Engineer: Which surface of this Streptomyces extradiol dioxygenase does the minibinder cover? Here are the sequences.

Target: MLVLDCAEPEPVAEFYAKLIGAELPDQRGMELIEITGRHGTRMAFRRDHGAAPPAWPRPDDSQQAHLHLVVPKDRMDDVERQVIDYGGRPMESQRSESGEQLRLFSDPAGHPFALRSV

Starting binder: GVEYRDGVVRLRVSRSLRVAAVEADGRPIPATIDTEPDPDDPGPDGDQDITVRARVPATARYLTVILRDPADNQIVLNTYPDHPEADFDLAR

Predicted starting complex, target first:
């Protein structure tokens, strides 16, 4: 599953739980919070007091992983509004040559993620 | 002529994930994918070892492995070509 290192994992876990339709377990204060979305997406959030989000998409030497959430094309604007309401911040949007639309965001802790339309 | 480097990425992840694509700087590249399920962990949440081998253009800033989950969401892993053998664990 995707694991994000966070200085404060509780608000980050809540943010993604809303997006993937996961129940948020009572893991307050724990070193690792795990969530499972209603269709099987799994994520975890590890407490790391020294964590900094990766610079991606800006180049650096760090290895990193992030989520591309697949969204129906007609729901992209609605889901983007939800992302912003939950505390995400938009980045520059891209459209692929195949007609896919990729919209980049940072989560409340600054981790990159994207909405991918289909 | 384009110069190339060898790239190897080793992942330990849930068997529910599959490699959907391998990219260099956002462009698909050929790769060899080997998977070895952990025989002591047979359930659908059990682990597998994935080895990705690719020849990466020398000018590439990073190598990307795209994994797809049961919801068709993607986990996008970026690693850099100056780390030709990278081990990390995405399973927890």
């Amino acid at each position: 599953m995707l694991v994000l290192d966070c200085a404060e994992p509780e608000p980050v876990a809540e943010f993604y739980a809303k997006l993937i339709g996961a129940e948020l377990p009572d893991q307050r204060g724990m070193e690792l919070i795990e969530i499972t979305g209603r269709h099987g997406t799994r994520m975890a959030f590890r407490r790391d007091h020294g964590a900094a989000p990766p610079a991606w998409p800006r180049p650096d030497d760090s290895q990193q992983a992030h989520l591309h959430l697949v969204v129906p094309k007609d729901r992209m604007d609605d889901v983007e509004r939800q992302v912003i309401d939950y505390g995400g911040r938009p980045m520059e949007s891209q459209r692929s040559e195949s007609g896919e639309q990729l919209r980049l965001f940072s989560d409340p802790a600054g981790h990159p993620f994207a909405l991918r339309s289909v | 002529g384009v110069e190339y480097r060898d790239g190897v990425v080793r992942l330990r992840v849930s068997r529910s994930l599959r490699v959907a694509a391998v990219e260099a700087d956002g462009r698909p590249i050929p790769a060899t994918i080997d998977t070895e399920p952990d025989p002591d962990d047979p359930g659908p949440d059990g682990d597998q070892d994935i080895t990705v081998r690719a020849r990466v253009p020398a000018t590439a800033r990073y190598l990307t492995v795209i994994l797809r989950d049961p919801a068709d969401n993607q986990i996008v892993l970026n690693t850099y070509p100056d780390h030709p053998e990278a081990d990390f664990d995405l399973a927890r």

Analyst: It covers an exposed strand edge, target Q64 to V70, along with the preceding loop, the N-terminus and a patch around H39 and T41. The binder's seventh strand extends the target's sheet, with Q74, V76 and N78 forming backbone hydrogen bonds to target H68, H66 and Q64. All structures and binding changes here are computational predictions, not observations. Each variant is compared with the parent, the best design so far.

Engineer: What does D72T/L90F do?

Analyst: It ranks far worse. In the parent, D72 at the start of the pairing strand only grazes target V70, while loop residue L90 pairs its backbone with target M1. The variant cannot be placed reliably on the target, so contacts cannot tell us which substitution is responsible.

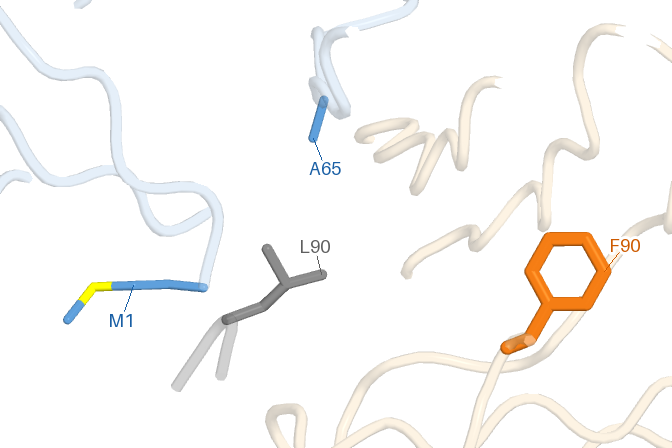
L90F overlaid on the parent's pose near target M1 and A65, with the old side chain gray, the new one orange and target residues blue. The close-ups each come from a single predicted structure, whose polar contacts are dashed; the discussion ignores those that don't recur across predictions.

Engineer: How about A71Q/V76Y?

Analyst: Predicted binding is far weaker, and no dependable pose emerges. The parent's loop residue A71 rests against target H39, and its V76 lies against target H66 and H68. Valine suits a strand, and tyrosine may be too bulky beside those histidines, though the glutamine could also be at fault.

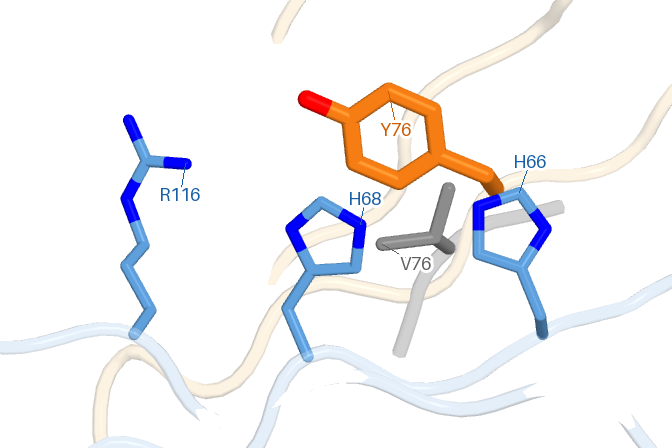
V76Y beside target H66, H68 and R116.

Engineer: And R61K/A91K?

Analyst: That variant ranks worse. Both positions are in binder loops. K61 sits against target P59, which the arginine only brushed, and binder Y62 joins it there. K91 loses the alanine's faint touch on target M1. These small changes do not clearly explain the decline.

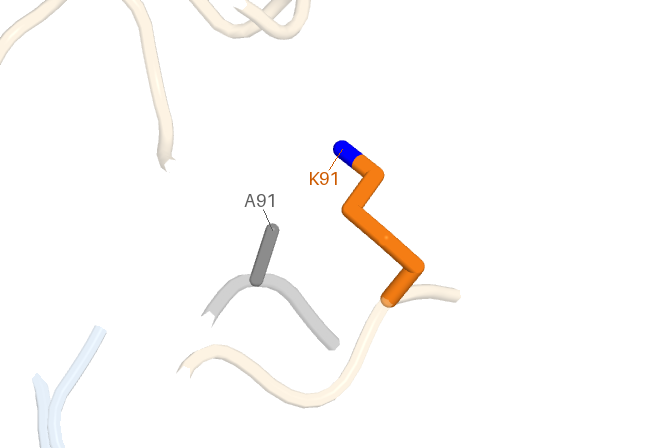
A91K, with the parent overlaid on the variant's pose and no target residue near enough to draw.

Engineer: What happens with Y80V/H83Q?

Analyst: It is predicted to bind more tightly and becomes the parent. Just past the pairing strand, Y80 lay along target D60, D61 and S62, hydrogen bonding to the D60 backbone. V80 instead nestles against target Q63 and bonds to it through its own backbone. Q83 skims target D61 and Q63, where histidine had no lasting contact. Binder Y62 and F88 now engage target Q64, and binder D72 reaches target R116, while contacts with target H39 and T41 from binder A71 and D69 fade. The smaller valine may let the loop settle differently, but neither substitution is isolated.

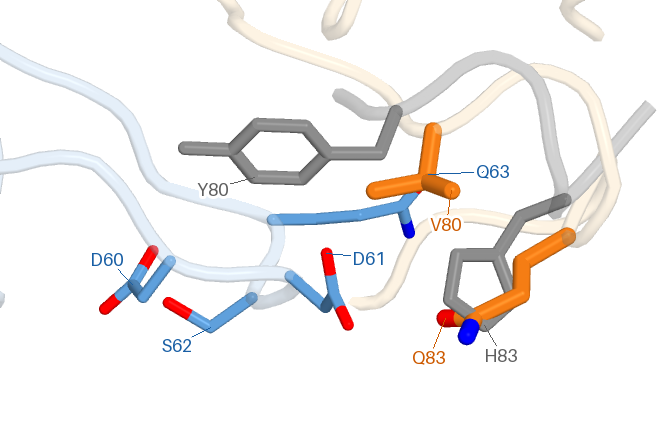
Y80V/H83Q with target D60, D61, S62 and Q63.

Engineer: Where does I75W/N78S land?

Analyst: Far worse in the ranking. Both sit in the pairing strand. I75 touched target M1, whereas tryptophan reaches target L2, M43 and L67. S78 keeps the backbone pairing with target Q64 but loses asparagine's additional hydrogen bond and packing. The binder shifts, and its V76 comes away from target H66. The large ring may displace the strand, and serine may be too short to hold it.

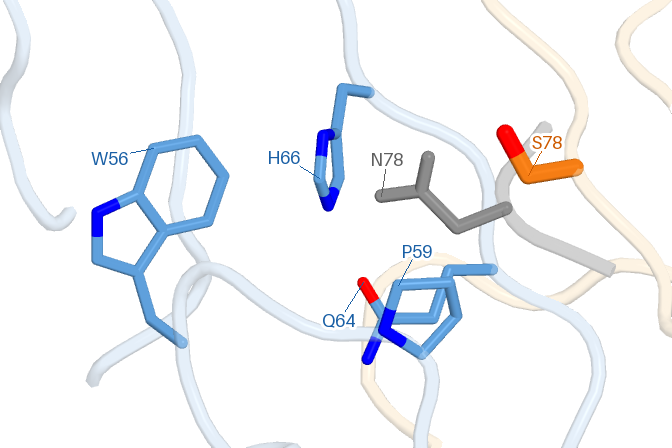
N78S among target W56, P59, Q64 and H66.

Engineer: What about Q74T/F88S?

Analyst: This pair is predicted to bind far more weakly. Q74 leaned on target R116. T74 hydrogen bonds to it, touches target H68 and keeps the strand pairing. In the binder's C-terminal loop, however, F88 covered target Q63, Q64 and A65, and serine holds none of them. Binder V80 and D89 also lose their bonds to target Q63 and V3. Losing the aromatic ring is a plausible cause.

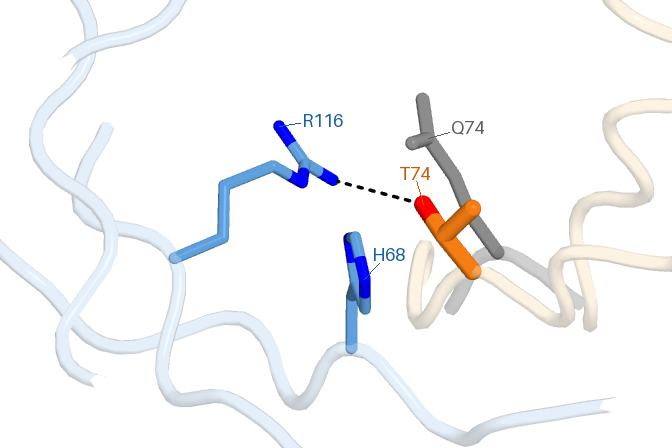
Q74T next to target H68 and R116.

Engineer: How does Q74L/Q83L compare?

Analyst: It ranks worse. L74 stays paired and lies against target H68 and R116, but its side chain cannot hydrogen bond. L83 gives up glutamine's light touch on target D61 and Q63. Binder Y62 and N78 lose hydrogen bonds to target Q64, as does binder D72 to target R116. These polar surroundings may suit leucine poorly.

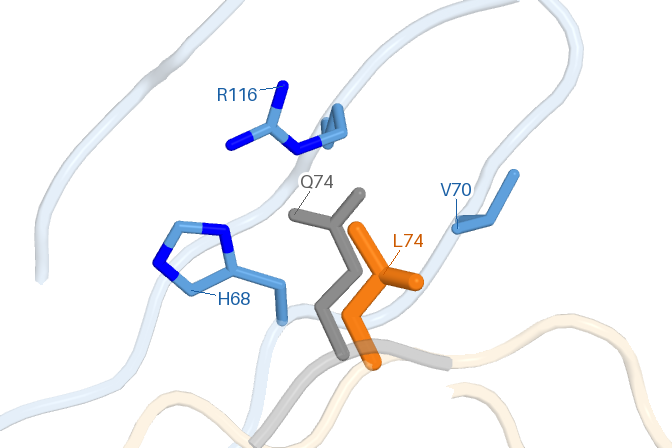
Q74L with target H68, V70 and R116.

Engineer: And V76Y/D89Q?

Analyst: Predicted binding is far worse, with no trustworthy placement. Besides replacing the valine against target H66 and H68, this removes binder D89, which pairs with target V3 and forms a salt bridge to target R46. Neutral glutamine cannot supply that charge. V76Y has now fared badly with different partners, which casts suspicion on it without isolating it.

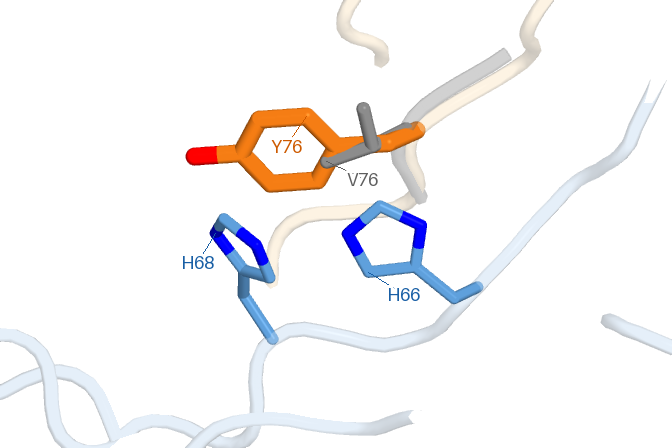
V76Y overlaid on the parent's pose by target H66 and H68.

Engineer: What comes of N73K/A86P?

Analyst: The variant ranks far worse and has no convincing pose. In the parent's pairing strand, N73 hydrogen bonds to target T41 and the V70 backbone while touching L69. Lysine is unlikely to reproduce that compact bridge. Loop residue A86 only grazes target Q63, but proline could distort the loop, so either may matter.

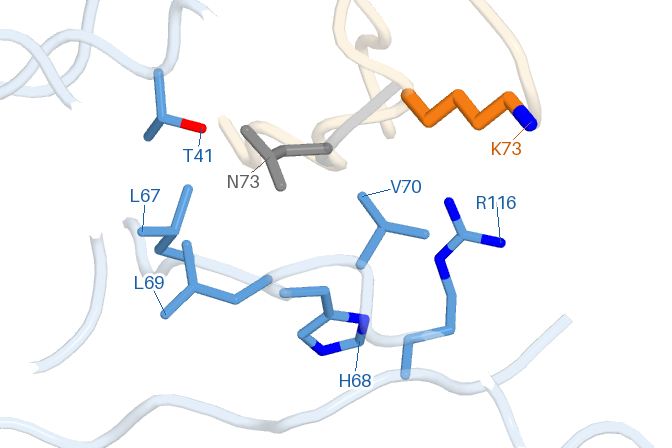
N73K overlaid on the parent's pose, with target T41, L67, H68, L69, V70 and R116.

Engineer: How does Q74R/A91D fare?

Analyst: It is predicted to bind far more weakly, and its position on the target is unresolved. Arginine at binder position 74 would put a positive charge beside target R116, so repulsion is a reasonable inference. A91, though, pairs with and rests against target M1 in this parent, and aspartate may disturb that too.

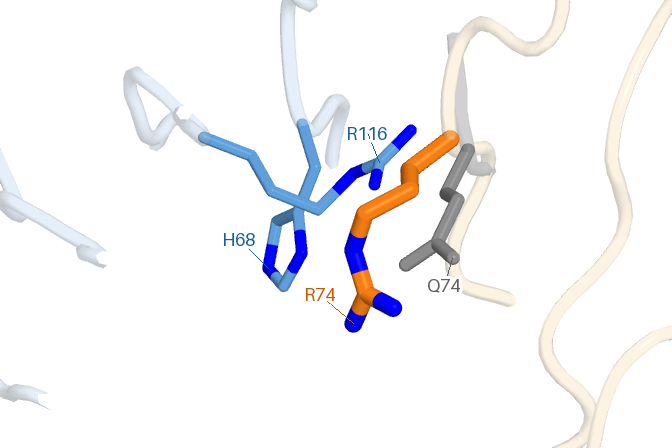
Q74R overlaid on the parent's pose beside target H68 and R116.

Engineer: What about V13T/Q74E?

Analyst: It ranks better and is carried forward as the parent. E74 keeps glutamine's backbone pairing, adds a hydrogen bond and packing with target H68, and forms a salt bridge with target R116. Glutamate has nearly the same shape as glutamine, with a charge that complements the arginine. T13, in the binder's second strand, just brushes target M1, where valine had no stable contact. The salt bridge is the likelier explanation, although the substitutions came together.

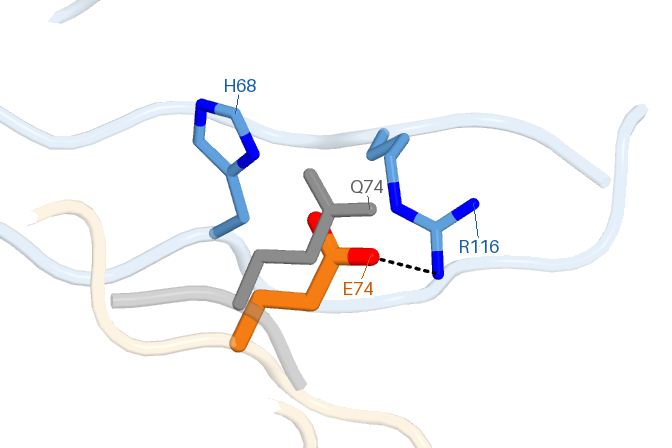
Q74E alongside target H68 and R116.

Engineer: And A86G/R92F?

Analyst: That is predicted to bind worse. G86 loses alanine's marginal contact with target Q63. The binder's terminal R92 had no persistent partner, while F92 pairs with target V3 and D5 and covers Q63, Q64 and A65. Meanwhile binder Y62 loses its bond to the target D60 backbone, and binder E74 its packing against target R116. The phenylalanine may compete with binder F88 for the same patch, so new contacts need not mean a net gain.

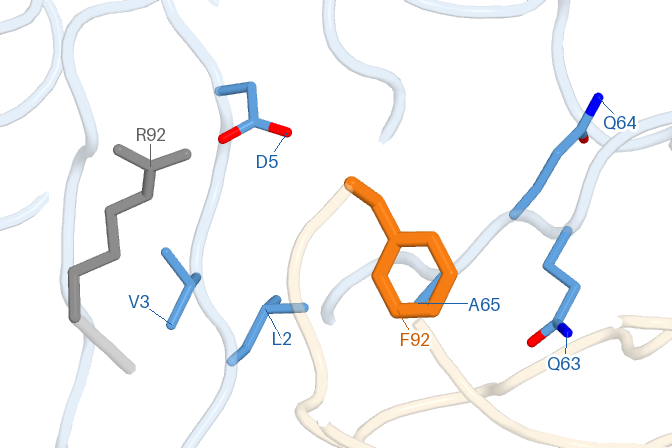
R92F, with the parent overlaid on the variant's pose, near target L2, V3, D5, Q63, Q64 and A65.

Engineer: What does A71F/E74M do?

Analyst: It ranks far worse. F71 spreads from alanine's contact with target H39 onto G40 and T41. M74 remains paired and still lies against target H68 and R116, but the extra hydrogen bond and the salt bridge are gone. Nonpolar contact apparently does not replace the charge, though the ring at binder position 71 may also cost something.

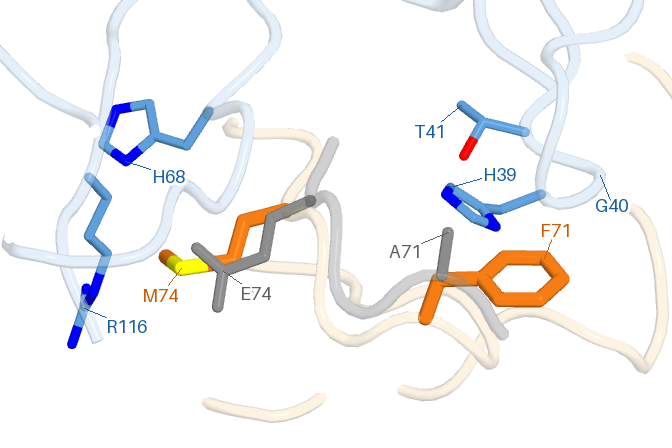
A71F/E74M with target H39, G40, T41, H68 and R116.

Engineer: How about A71R/F88S?

Analyst: Binding is predicted to be far weaker, and the pose is uncertain. A long, charged side chain replaces the alanine against target H39, and serine removes the ring that in this parent lies on target L2 and A65. Both changes echo earlier setbacks at these positions, so the blame cannot be divided.

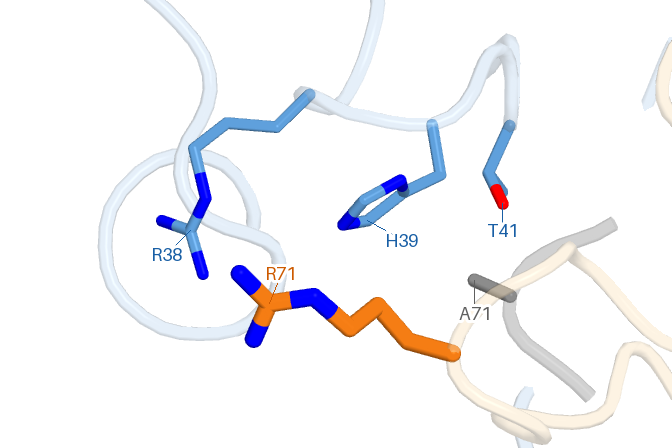
A71R near target R38, H39 and T41.

Engineer: Where does D69T/E74K rank?

Analyst: Far worse, without a reliable pose. D69, in the binder's sixth strand, touches and hydrogen bonds to target T41 in the parent. K74 reverses the charge facing target R116, probably turning attraction into repulsion. That agrees with the arginine variant, although D69T may contribute.

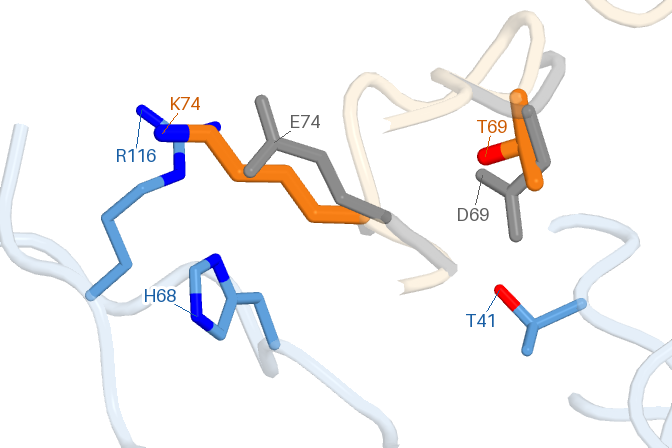
D69T/E74K overlaid on the parent's pose, with target T41, H68 and R116.

Engineer: What happens with Y62R/D72E?

Analyst: It is predicted to bind more weakly. Binder Y62 lies against target W56 and hydrogen bonds to target D60 and Q64. Arginine bonds to the target backbone at D60 and S62 but loses W56 and Q64, suggesting that the polar aromatic ring fits better. E72 merely grazes target V70, losing the backbone bond D72 made to target R116, and binder E74 packs less closely.

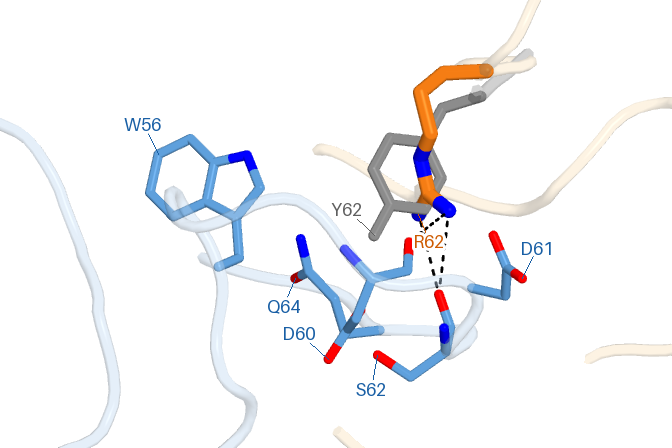
Y62R among target W56, D60, D61, S62 and Q64.

Engineer: And D72G/V80Y?

Analyst: This variant ranks worse. G72 loses the bond to target R116 and only skims target V70. Y80 still touches target S62 and Q63 but lacks valine's backbone bond to Q63. Binder R61 loses its salt bridge to target D61, and binder Y62 leaves target W56. The restored tyrosine may unsettle this region, consistent with the earlier gain when it was replaced.

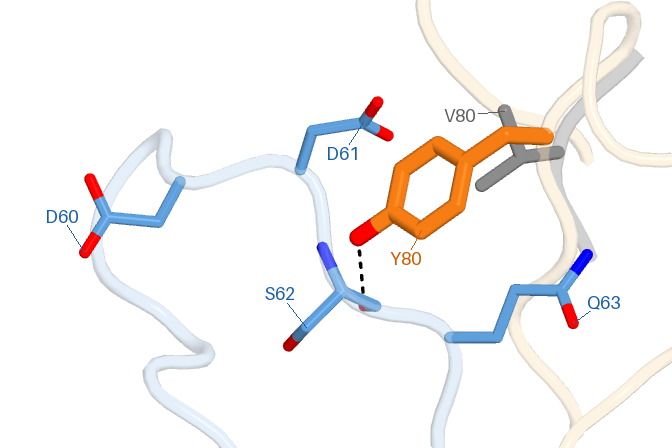
V80Y with target D60, D61, S62 and Q63.

Engineer: What about S14D/D72G?

Analyst: It is predicted to bind better and becomes the parent. Loop residue S14 had no regular partner, whereas D14 forms a salt bridge with target R42 and hydrogen bonds to the target M1 backbone. G72 again trades the bond to target R116 for a faint touch on V70. Binder V2 gains a backbone bond to target Q63, while binder E74 loses its extra bond to target H68 and binder D87 approaches the like-charged target D48. Since D72G also appeared in a variant that ranked worse, the new charge pair is the more plausible source of the gain.

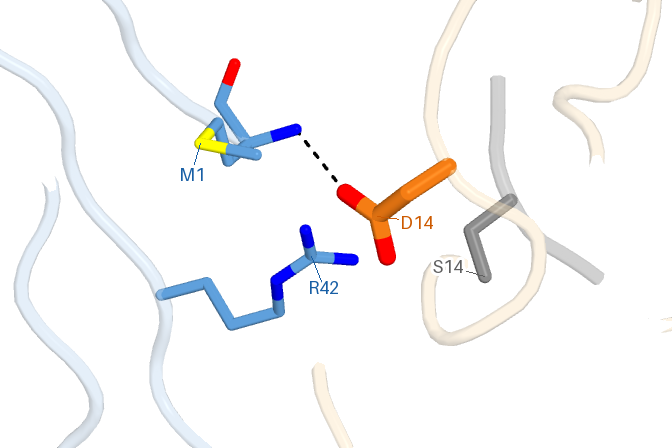
S14D beside target M1 and R42.

Engineer: Which design is best overall?

Analyst: That last variant, which carries V13T/S14D/D72G/Q74E/Y80V/H83Q. It ranks far better than the start, and its interface is predicted with confidence.

Final binder: GVEYRDGVVRLRTDRSLRVAAVEADGRPIPATIDTEPDPDDPGPDGDQDITVRARVPATARYLTVILRDPAGNEIVLNTVPDQPEADFDLAR

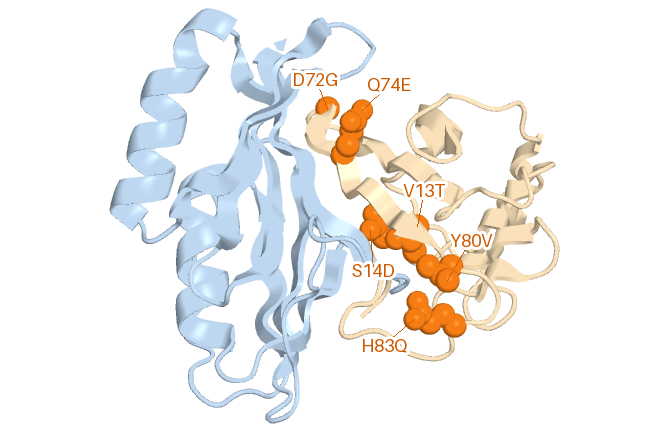
The final complex, with the target pale blue, the binder pale orange and side chains that differ from the start as orange spheres.

Engineer: So what does this target want from a binder?

Analyst: The predictions favor a strand paired along target Q64, H66 and H68, with compact side chains: the binder's I75 and V76 for packing, and its N73 and N78 for hydrogen bonds to target T41, V70 and Q64. They favor acids facing the target's arginines, with binder E74 at R116 and binder D14 at R42.

Around that strand, they favor aromatic rings at binder Y62, against target W56, and binder F88, over target Q63 to A65. Small residues suit binder A71, by target H39, and binder V80, by target Q63. The binder's D89 and L90 add backbone pairing with the target's N-terminus.

They disfavor positive or nonpolar side chains at binder position 74, bulk at 71, 75, 76 and 80, and loss of the rings at 62 and 88. Because every variant changed two residues, these preferences remain inferences, best supported where a pattern recurs.